Biochemist: Which surface of the target does this binder cover?

Structural biologist: A patch of loops, strands and helix ends on a ketosteroid isomerase homolog from Parapedobacter, where exposed nonpolar side chains lie between acidic ones.

Biochemist: The target sequence is: MKTFYSLITLVGLVACNPQGQEGASTIERTVEAFRQALVDADTAALERLTAASLSYGHSSGIVESKEEFIRTLATGASNFLSIRLSDQQITTSGDVAIVRHQLEAETADAGKDPATIRLQVMTVWQRADGQWKLLARQAVR

The starting design, a 75-residue minibinder, is: SGSELREGETEEERRQREFERHQVLIIEKANKIARKSKSPELKKALANLVSKFAAAGPDKNLPFIAEFLKLRAQA

Co-folded model of the target and the binder:
């Protein structure tokens, strides 16, 4: 006489692990997170989204390192009230992505009157461990 | 944009229109920070800033931007 043990029914309750299942981010989501971090001046997010070797080029020709870029956003020397991105084009080659878009922004930089600016932007992103980090940015008029 | 003059609009009217657009945006950001803050003091300071900025003219932007940036740094 042998008693059969019922198979333990595994209930697929994976809804409580949002971090482990969706830790990787697409380039599209990463670009949107960066846009929002700029508008919010979210320095923690800006730190996470940028490479240590960041080269951040402004339309003026000034180029900032990662530390200079973070400080500029934190102090409000650069301060975005809003950013709208359009005509976005993405080219991916392995773990590198090139993202181009038009940028329209309202700014209120420290010591300056608010303004509306329009730029053509190219960004270069590198993926490591499922996370895209900004390696380079150049804006022109 | 600052270069966009509407038909029949004076330069002074264009400046006022631009100021009002930027004013709305600064107020929205100040209110967002206030909603997220757990500091009653910061909430009160931001509410006071919003009230004063809503009453200001376009030649008063710089003091309000400076105060907004100061309060944001405390968030």

How do they meet?

Structural biologist: Structures and binding effects alike are computed here, not measured. Binder helix 1 crosses target L81, with salt bridges to target E106 and D40 on either side. Helix 3 lies along the target loops carrying N79 and P114. Each candidate adds binder mutations to the working design, initially this sequence, and replaces it only if predicted to bind better.

Biochemist: If K32->Q/R72->S were made, would binding suffer?

Structural biologist: Yes, predicted binding suffers badly, and no reliable pose emerges. K32 on helix 1 forms a salt bridge with target D40. R72 on helix 3 rests against target A41 and hydrogen-bonds to target N79 and the L73 backbone. Glutamine lacks the charge and serine the reach, so either could be responsible.

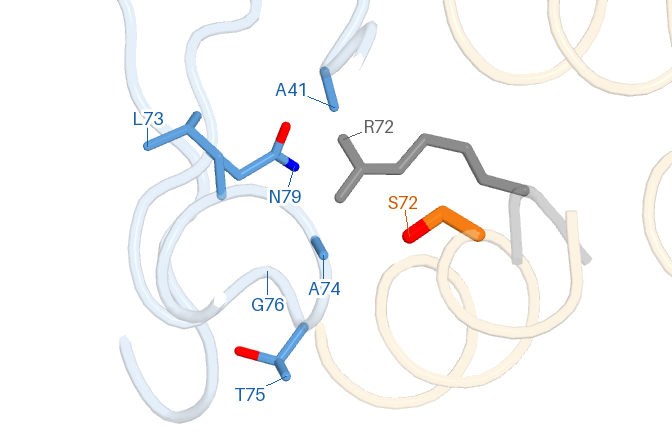
Binder R72->S near target A41, L73 and N79, with the old side chain gray, the new one orange and target residues blue. Dashes in these pictures mark polar contacts in a single prediction; the text counts only contacts that most of the models share.

Biochemist: Does S1->A/K29->Y tend to improve or spoil binding?

Structural biologist: It tends to spoil it severely in the prediction. On helix 1, Y29 keeps lysine's hydrogen bond to the target V39 backbone and its contact with L81, and adds packing against V39. Binder residue 1, in a loop, goes from grazing target T116 and R118 to a backbone bond with T116. Binder H22 loses target L81, but the contacts hardly explain so large a drop.

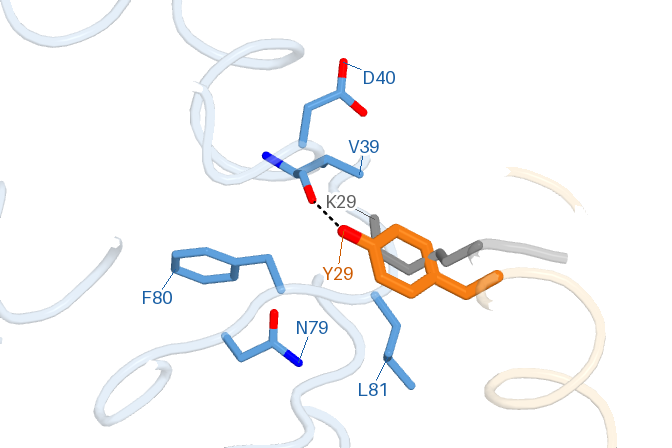
Binder K29->Y beside target V39, D40 and L81.

Biochemist: Estimate whether K29->H/K32->V improves, impairs or maintains binding.

Structural biologist: It likely impairs it greatly, and the prediction cannot place the binder with confidence. The lysines reach the target's V39 backbone and D40 carboxylate. Shorter, largely uncharged replacements probably cannot serve those oxygen atoms as well.

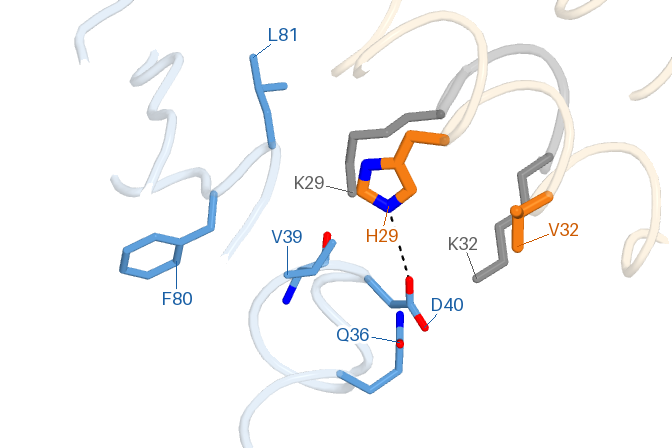
Binder K29->H/K32->V near target V39, D40 and L81.

Biochemist: Does L62->W/R72->D raise, lower or preserve binding?

Structural biologist: It lowers predicted binding sharply, leaving no trustworthy pose. L62 on helix 3 lies against target G111 and K112, where tryptophan may be too bulky. Aspartate at 72 would offer negative charge to oxygen atoms that accept arginine's hydrogen bonds.

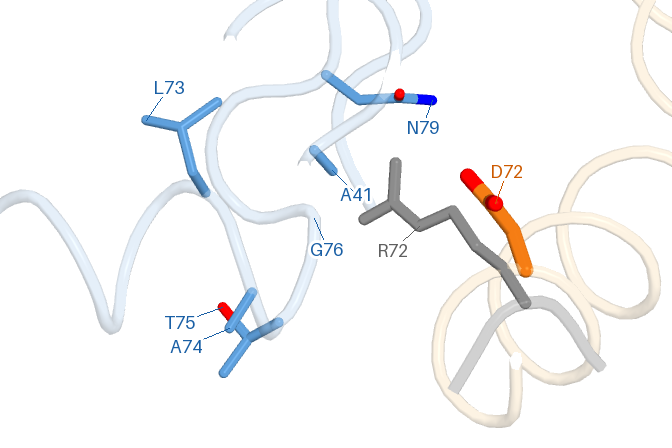
Binder R72->D, laid onto the earlier design's pose, near target A41, L73 and N79.

Biochemist: Would binding suffer with R21->F/R72->K?

Structural biologist: Yes, it is predicted to suffer heavily. On helix 1, R21's salt bridge to target E106 and hydrogen bond to T116 give way to simple packing against E106. K72 still bonds to target N79 but loses A41 and the L73 backbone, suggesting that charge alone cannot reproduce arginine's contacts. Binder H22 and K29 also lose target L81.

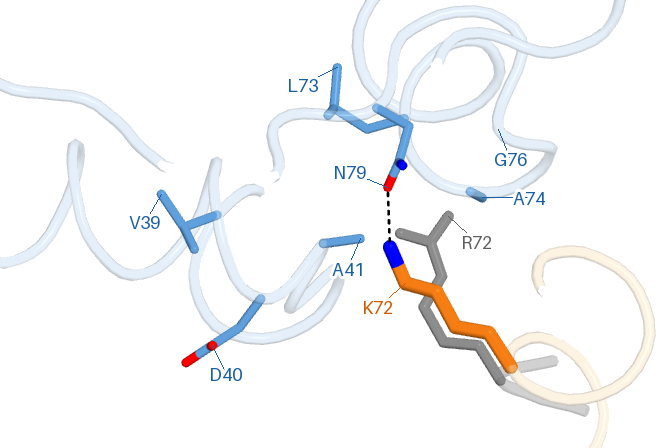
Binder R72->K among target A41, L73 and N79.

Biochemist: Tell me whether H22->R/I65->V tends to improve or spoil binding.

Structural biologist: It seems to do neither in the prediction, so the working design stays. On helix 1, R22 keeps histidine's contacts with target L81, P114 and A115, trading E106 packing for a hydrogen bond to T116. On helix 3, the smaller V65 holds target A108 but loses P114. Binder R21 gains packing against target E106, and binder K29 bonds to the target F80 backbone, so gains may offset losses.

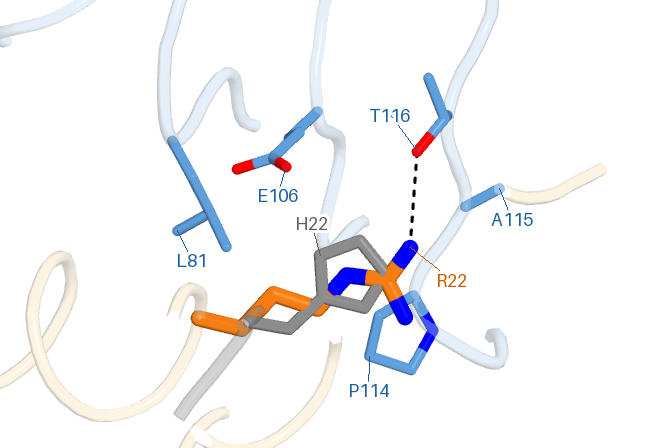
Binder H22->R beside target L81, E106, P114 and T116.

Biochemist: Is G2->P/I26->E likely to improve, impair or maintain binding?

Structural biologist: It is expected to impair it greatly. P2 loses glycine's faint contact with target T116. Residue 26 on helix 1 still meets target L81, but a carboxylate probably suits that leucine poorly. The pose shifts: binder K29 and K36 find new polar partners, while binder N61 and L62 leave the target loop spanning G111 to P114.

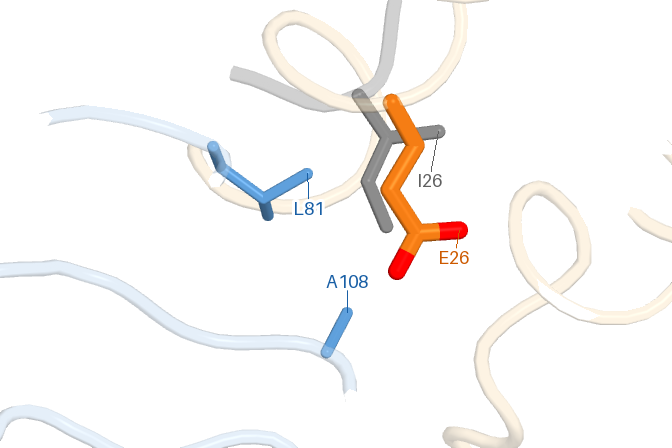
Binder I26->E near target L81 and A108.

Biochemist: Indicate whether S1->Y/L25->H raises, lowers or preserves binding.

Structural biologist: It lowers computed binding steeply. Y1 loses serine's light contacts with the target. L25 on helix 1 lies against target L81 and E106; histidine keeps L81 and hydrogen-bonds to E106, while binder R72 gains a bond to the target A74 backbone. Perhaps these bonds cannot repay the cost of burying a more polar side chain.

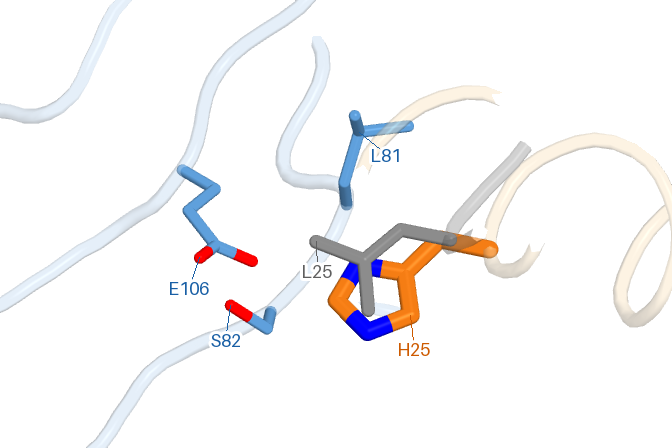
Binder L25->H beside target L81, S82 and E106.

Biochemist: If K29->P/L69->A were made, would binding suffer?

Structural biologist: Yes, severely by prediction, with no dependable pose. Proline removes the amine that reaches the target V39 backbone and may distort helix 1. L69 on helix 3 fits against target G76, N79 and A110, a space alanine probably cannot fill.

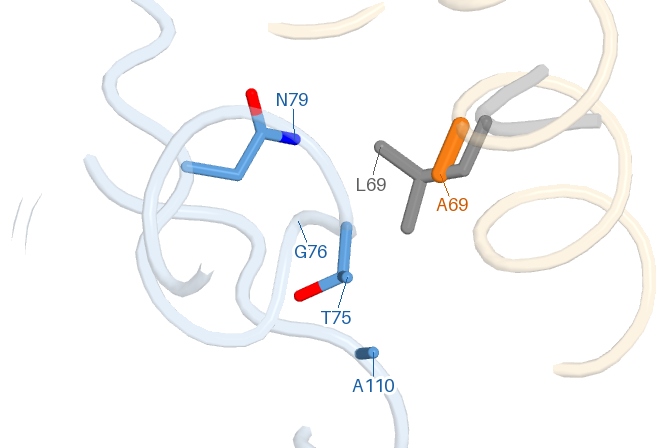
Binder L69->A, laid onto the earlier design's pose, near target G76, N79 and A110.

Biochemist: Does K29->R/I65->P tend to help or spoil binding?

Structural biologist: It tends to spoil predicted binding. R29 touches target V39 but lacks lysine's backbone bond there and its L81 contact. P65 retains target A108 and loses P114, while binder L62 leaves target G111 and K112, possibly because proline disturbs helix 3. New contacts from binder E18, R21 and H22 apparently do not compensate.

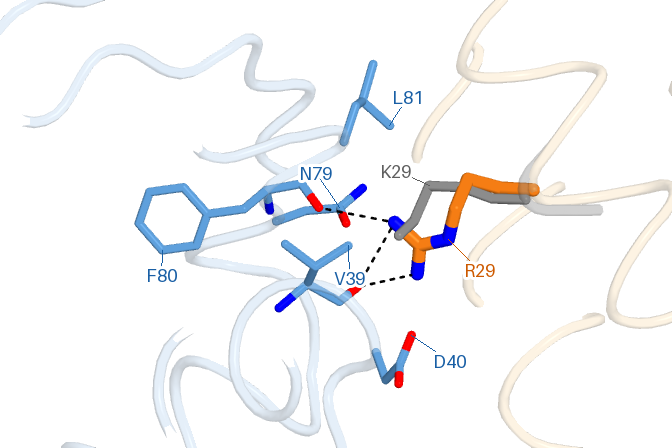
Binder K29->R near target V39, D40 and L81.

Biochemist: Estimate whether E18->N/R72->I improves, impairs or maintains binding.

Structural biologist: A large impairment is predicted, and the binder's placement is uncertain. E18 on helix 1 only brushes target T116, so I suspect position 72 more, since isoleucine's side chain cannot hydrogen-bond to target L73 or N79. The pair does not separate the effects, though.

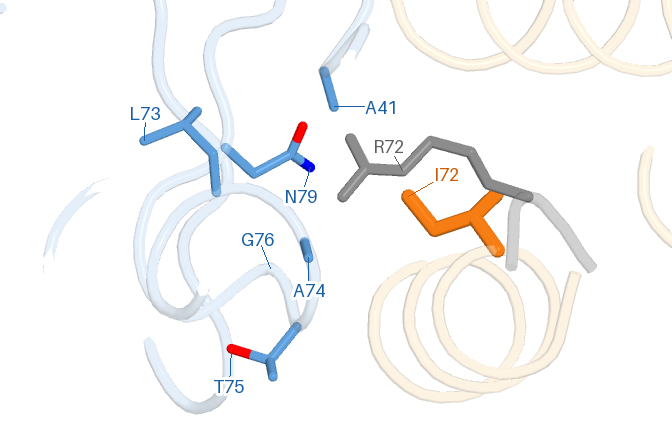
Binder R72->I beside target A41, L73 and N79.

Biochemist: Does H22->Y/A54->K raise, lower or preserve binding?

Structural biologist: It raises predicted binding, and both mutations enter the working design. Y22 keeps histidine's packing against target L81, E106, P114 and A115 and adds hydrogen bonds to the T116 side chain and backbone, though binder L62 loses target G111. Position 54 on helix 2 has no steady target contact before or after. A ring tipped with a hydroxyl is the plausible explanation, but K54 may contribute indirectly.

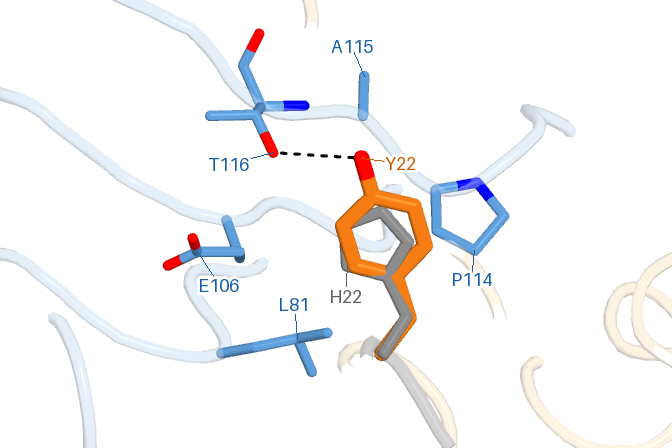
Binder H22->Y among target L81, E106, P114, A115 and T116.

Biochemist: Would I26->V/L69->A make binding suffer?

Structural biologist: Yes, modelled binding falls far below the new working design's. V26 still touches target L81, but A69 keeps only target A110, losing G76 and N79. Other contacts rearrange, and binder G2 loses a backbone bond to target T116. Shrinking both side chains probably leaves the interface underfilled.

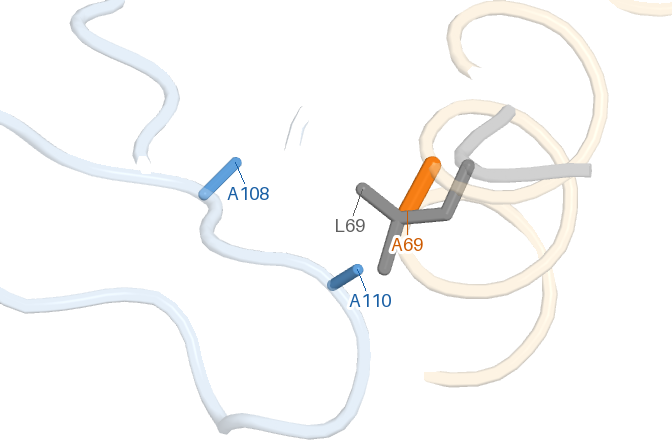
Binder L69->A near target A108 and A110, with the old binder laid onto the new pose.

Biochemist: Tell me whether S3->Y/Y22->W tends to improve or spoil binding.

Structural biologist: It tends to spoil it badly in the prediction. In the binder's opening loop, Y3 settles against target T116, which serine only grazes. W22 keeps tyrosine's packing and its bond to the target T116 side chain, but loses the backbone bond. The pose shifts, perhaps to fit the larger rings. Binder E4 gains a salt bridge to target R118, while binder I26 and K29 lose target L81 and V39, respectively.

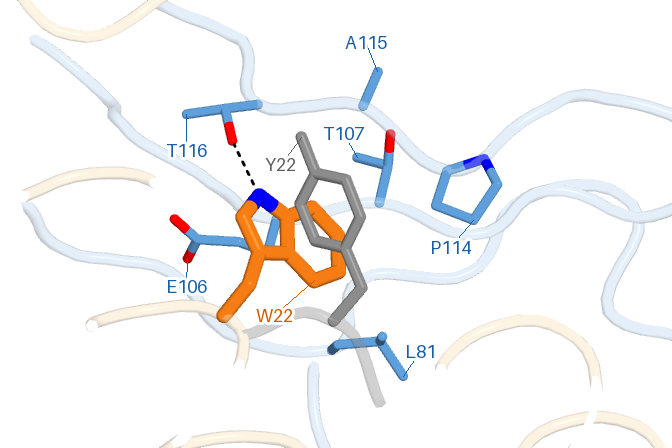
Binder Y22->W beside target E106, P114 and T116.

Biochemist: Should L62->N/R72->W improve, impair or maintain binding?

Structural biologist: It likely impairs it severely, with no convincing pose predicted. Asparagine replaces a nonpolar contact with target K112. In this working design, R72 bonds to target N79 and the backbones of both L73 and A74, an arrangement a rigid indole is unlikely to match.

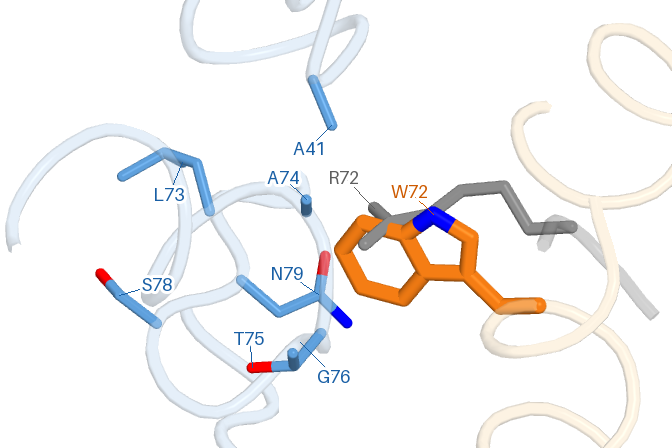
Binder R72->W near target L73, A74 and N79.

Biochemist: Indicate whether I26->E/L69->N raises, lowers or preserves binding.

Structural biologist: It lowers expected binding drastically, and the pose is unresolved. I26 covers target L81, and L69 sits against target G76, N79 and A110. Making both polar probably weakens hydrophobic packing on both contacting helices.

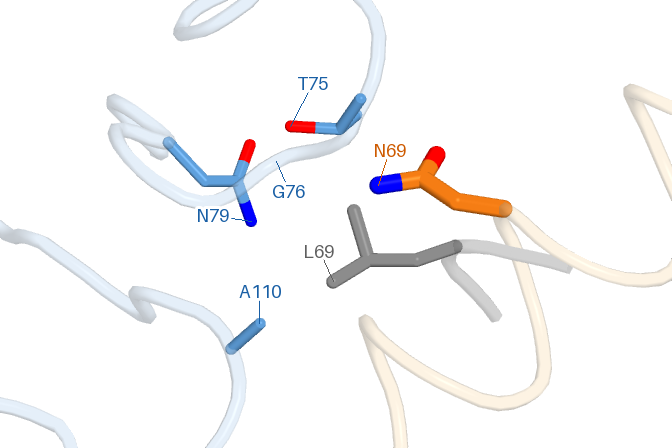
Binder L69->N, laid onto the earlier design's pose, beside target G76, N79 and A110.

Biochemist: If S3->A/L69->S were made, would binding suffer?

Structural biologist: Yes, a large loss is predicted. A3 gives up serine's glancing contacts with target T116 and R118. S69, like alanine there, reaches only target A110, again suggesting that leucine's bulk matters. Binder K29 and R72 gain contacts with target N79, but binder G2, L62 and I65 lose theirs with target T116, K112 and A108, respectively.

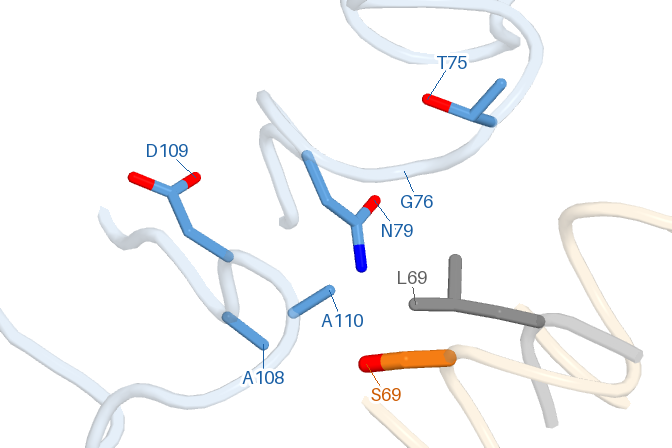
Binder L69->S near target G76, N79 and A110.

Biochemist: Does V24->A/E67->L tend to improve or spoil binding?

Structural biologist: It tends to improve predicted binding, so both mutations join the working design. Neither position 24 on helix 1 nor 67 on helix 3 steadily touches the target, before or after, so contacts do not explain the gain. Alanine and leucine both suit helices and might stabilize the binder's fold, but that is conjecture.

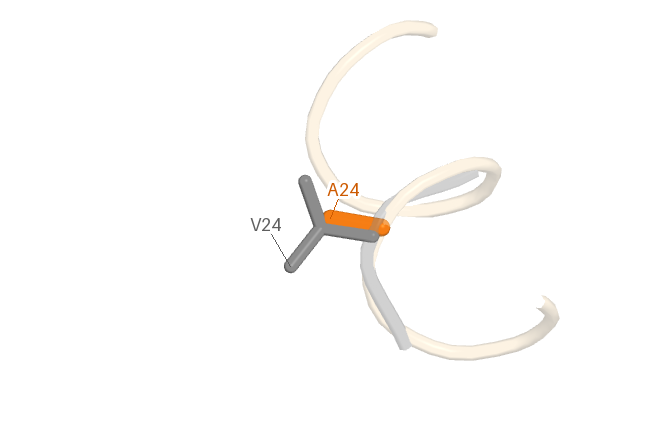
Binder V24->A, with no target residue close enough to be drawn.

Biochemist: Estimate whether Y22->R/L25->I improves, impairs or maintains binding.

Structural biologist: It is predicted to impair it. R22 gains a salt bridge to target E106 and contact with L81, and still bonds to the T116 side chain, but loses tyrosine's bond to that backbone. I25 keeps target L81 and loses E106, while binder G2 loses its bonds to target T116 and R118. The new charge pair apparently cannot cover those losses.

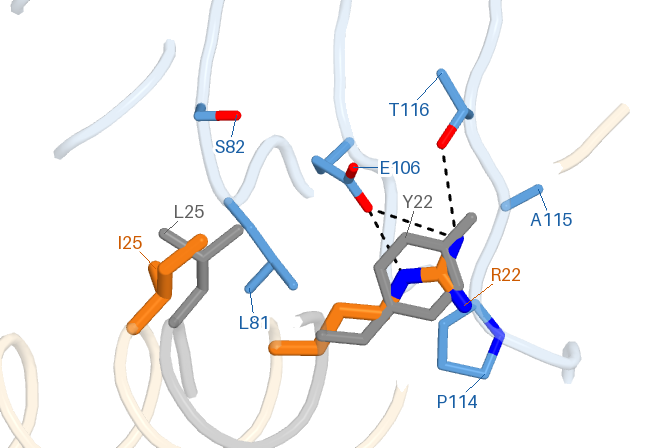
Binder Y22->R/L25->I among target L81, E106, P114 and T116.

Biochemist: Which design comes out best overall?

Structural biologist: The one carrying H22->Y/V24->A/A54->K/E67->L. It is predicted to bind far better than the start, with a confidently modelled interface.

Its sequence is: SGSELREGETEEERRQREFERYQALIIEKANKIARKSKSPELKKALANLVSKFKAAGPDKNLPFIALFLKLRAQA

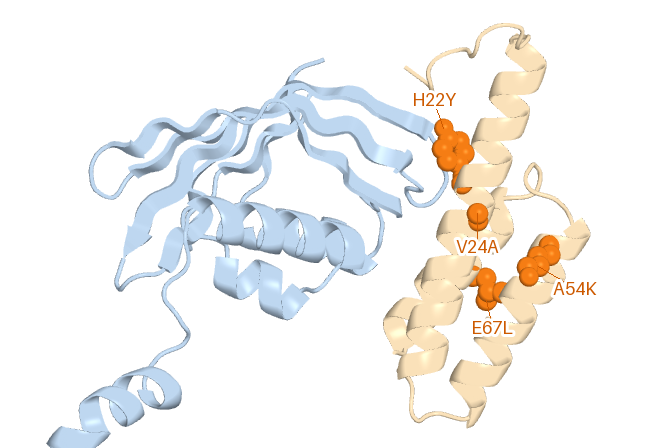
The whole final complex, with the target pale blue, the binder pale orange and side chains that differ from the start as orange spheres.

Biochemist: What does this target want from a binder?

Structural biologist: The mutations come in pairs, so single-position preferences are inferences. On helix 1, the predictions favor tyrosine at 22, lying against target P114 and bonding to both the side chain and backbone of T116. They favor nonpolar L25 and I26 over target L81, flanked by long, positive side chains: R21 for target E106, K29 for the target V39 and L81 backbones, and K32 for target D40.

On helix 3, they favor L62 and I65 along the target loop from A108 to P114, a full-sized leucine at 69 between target G76, N79 and A110, and arginine at 72 donating hydrogen bonds to target L73, A74 and N79.

They argue against replacing R72 or K29, even with another positive residue, and against small or polar side chains at 69, negative charge at 26, and proline within either helix. An added contact is no guarantee of better predicted binding, while positions away from the interface can still improve it.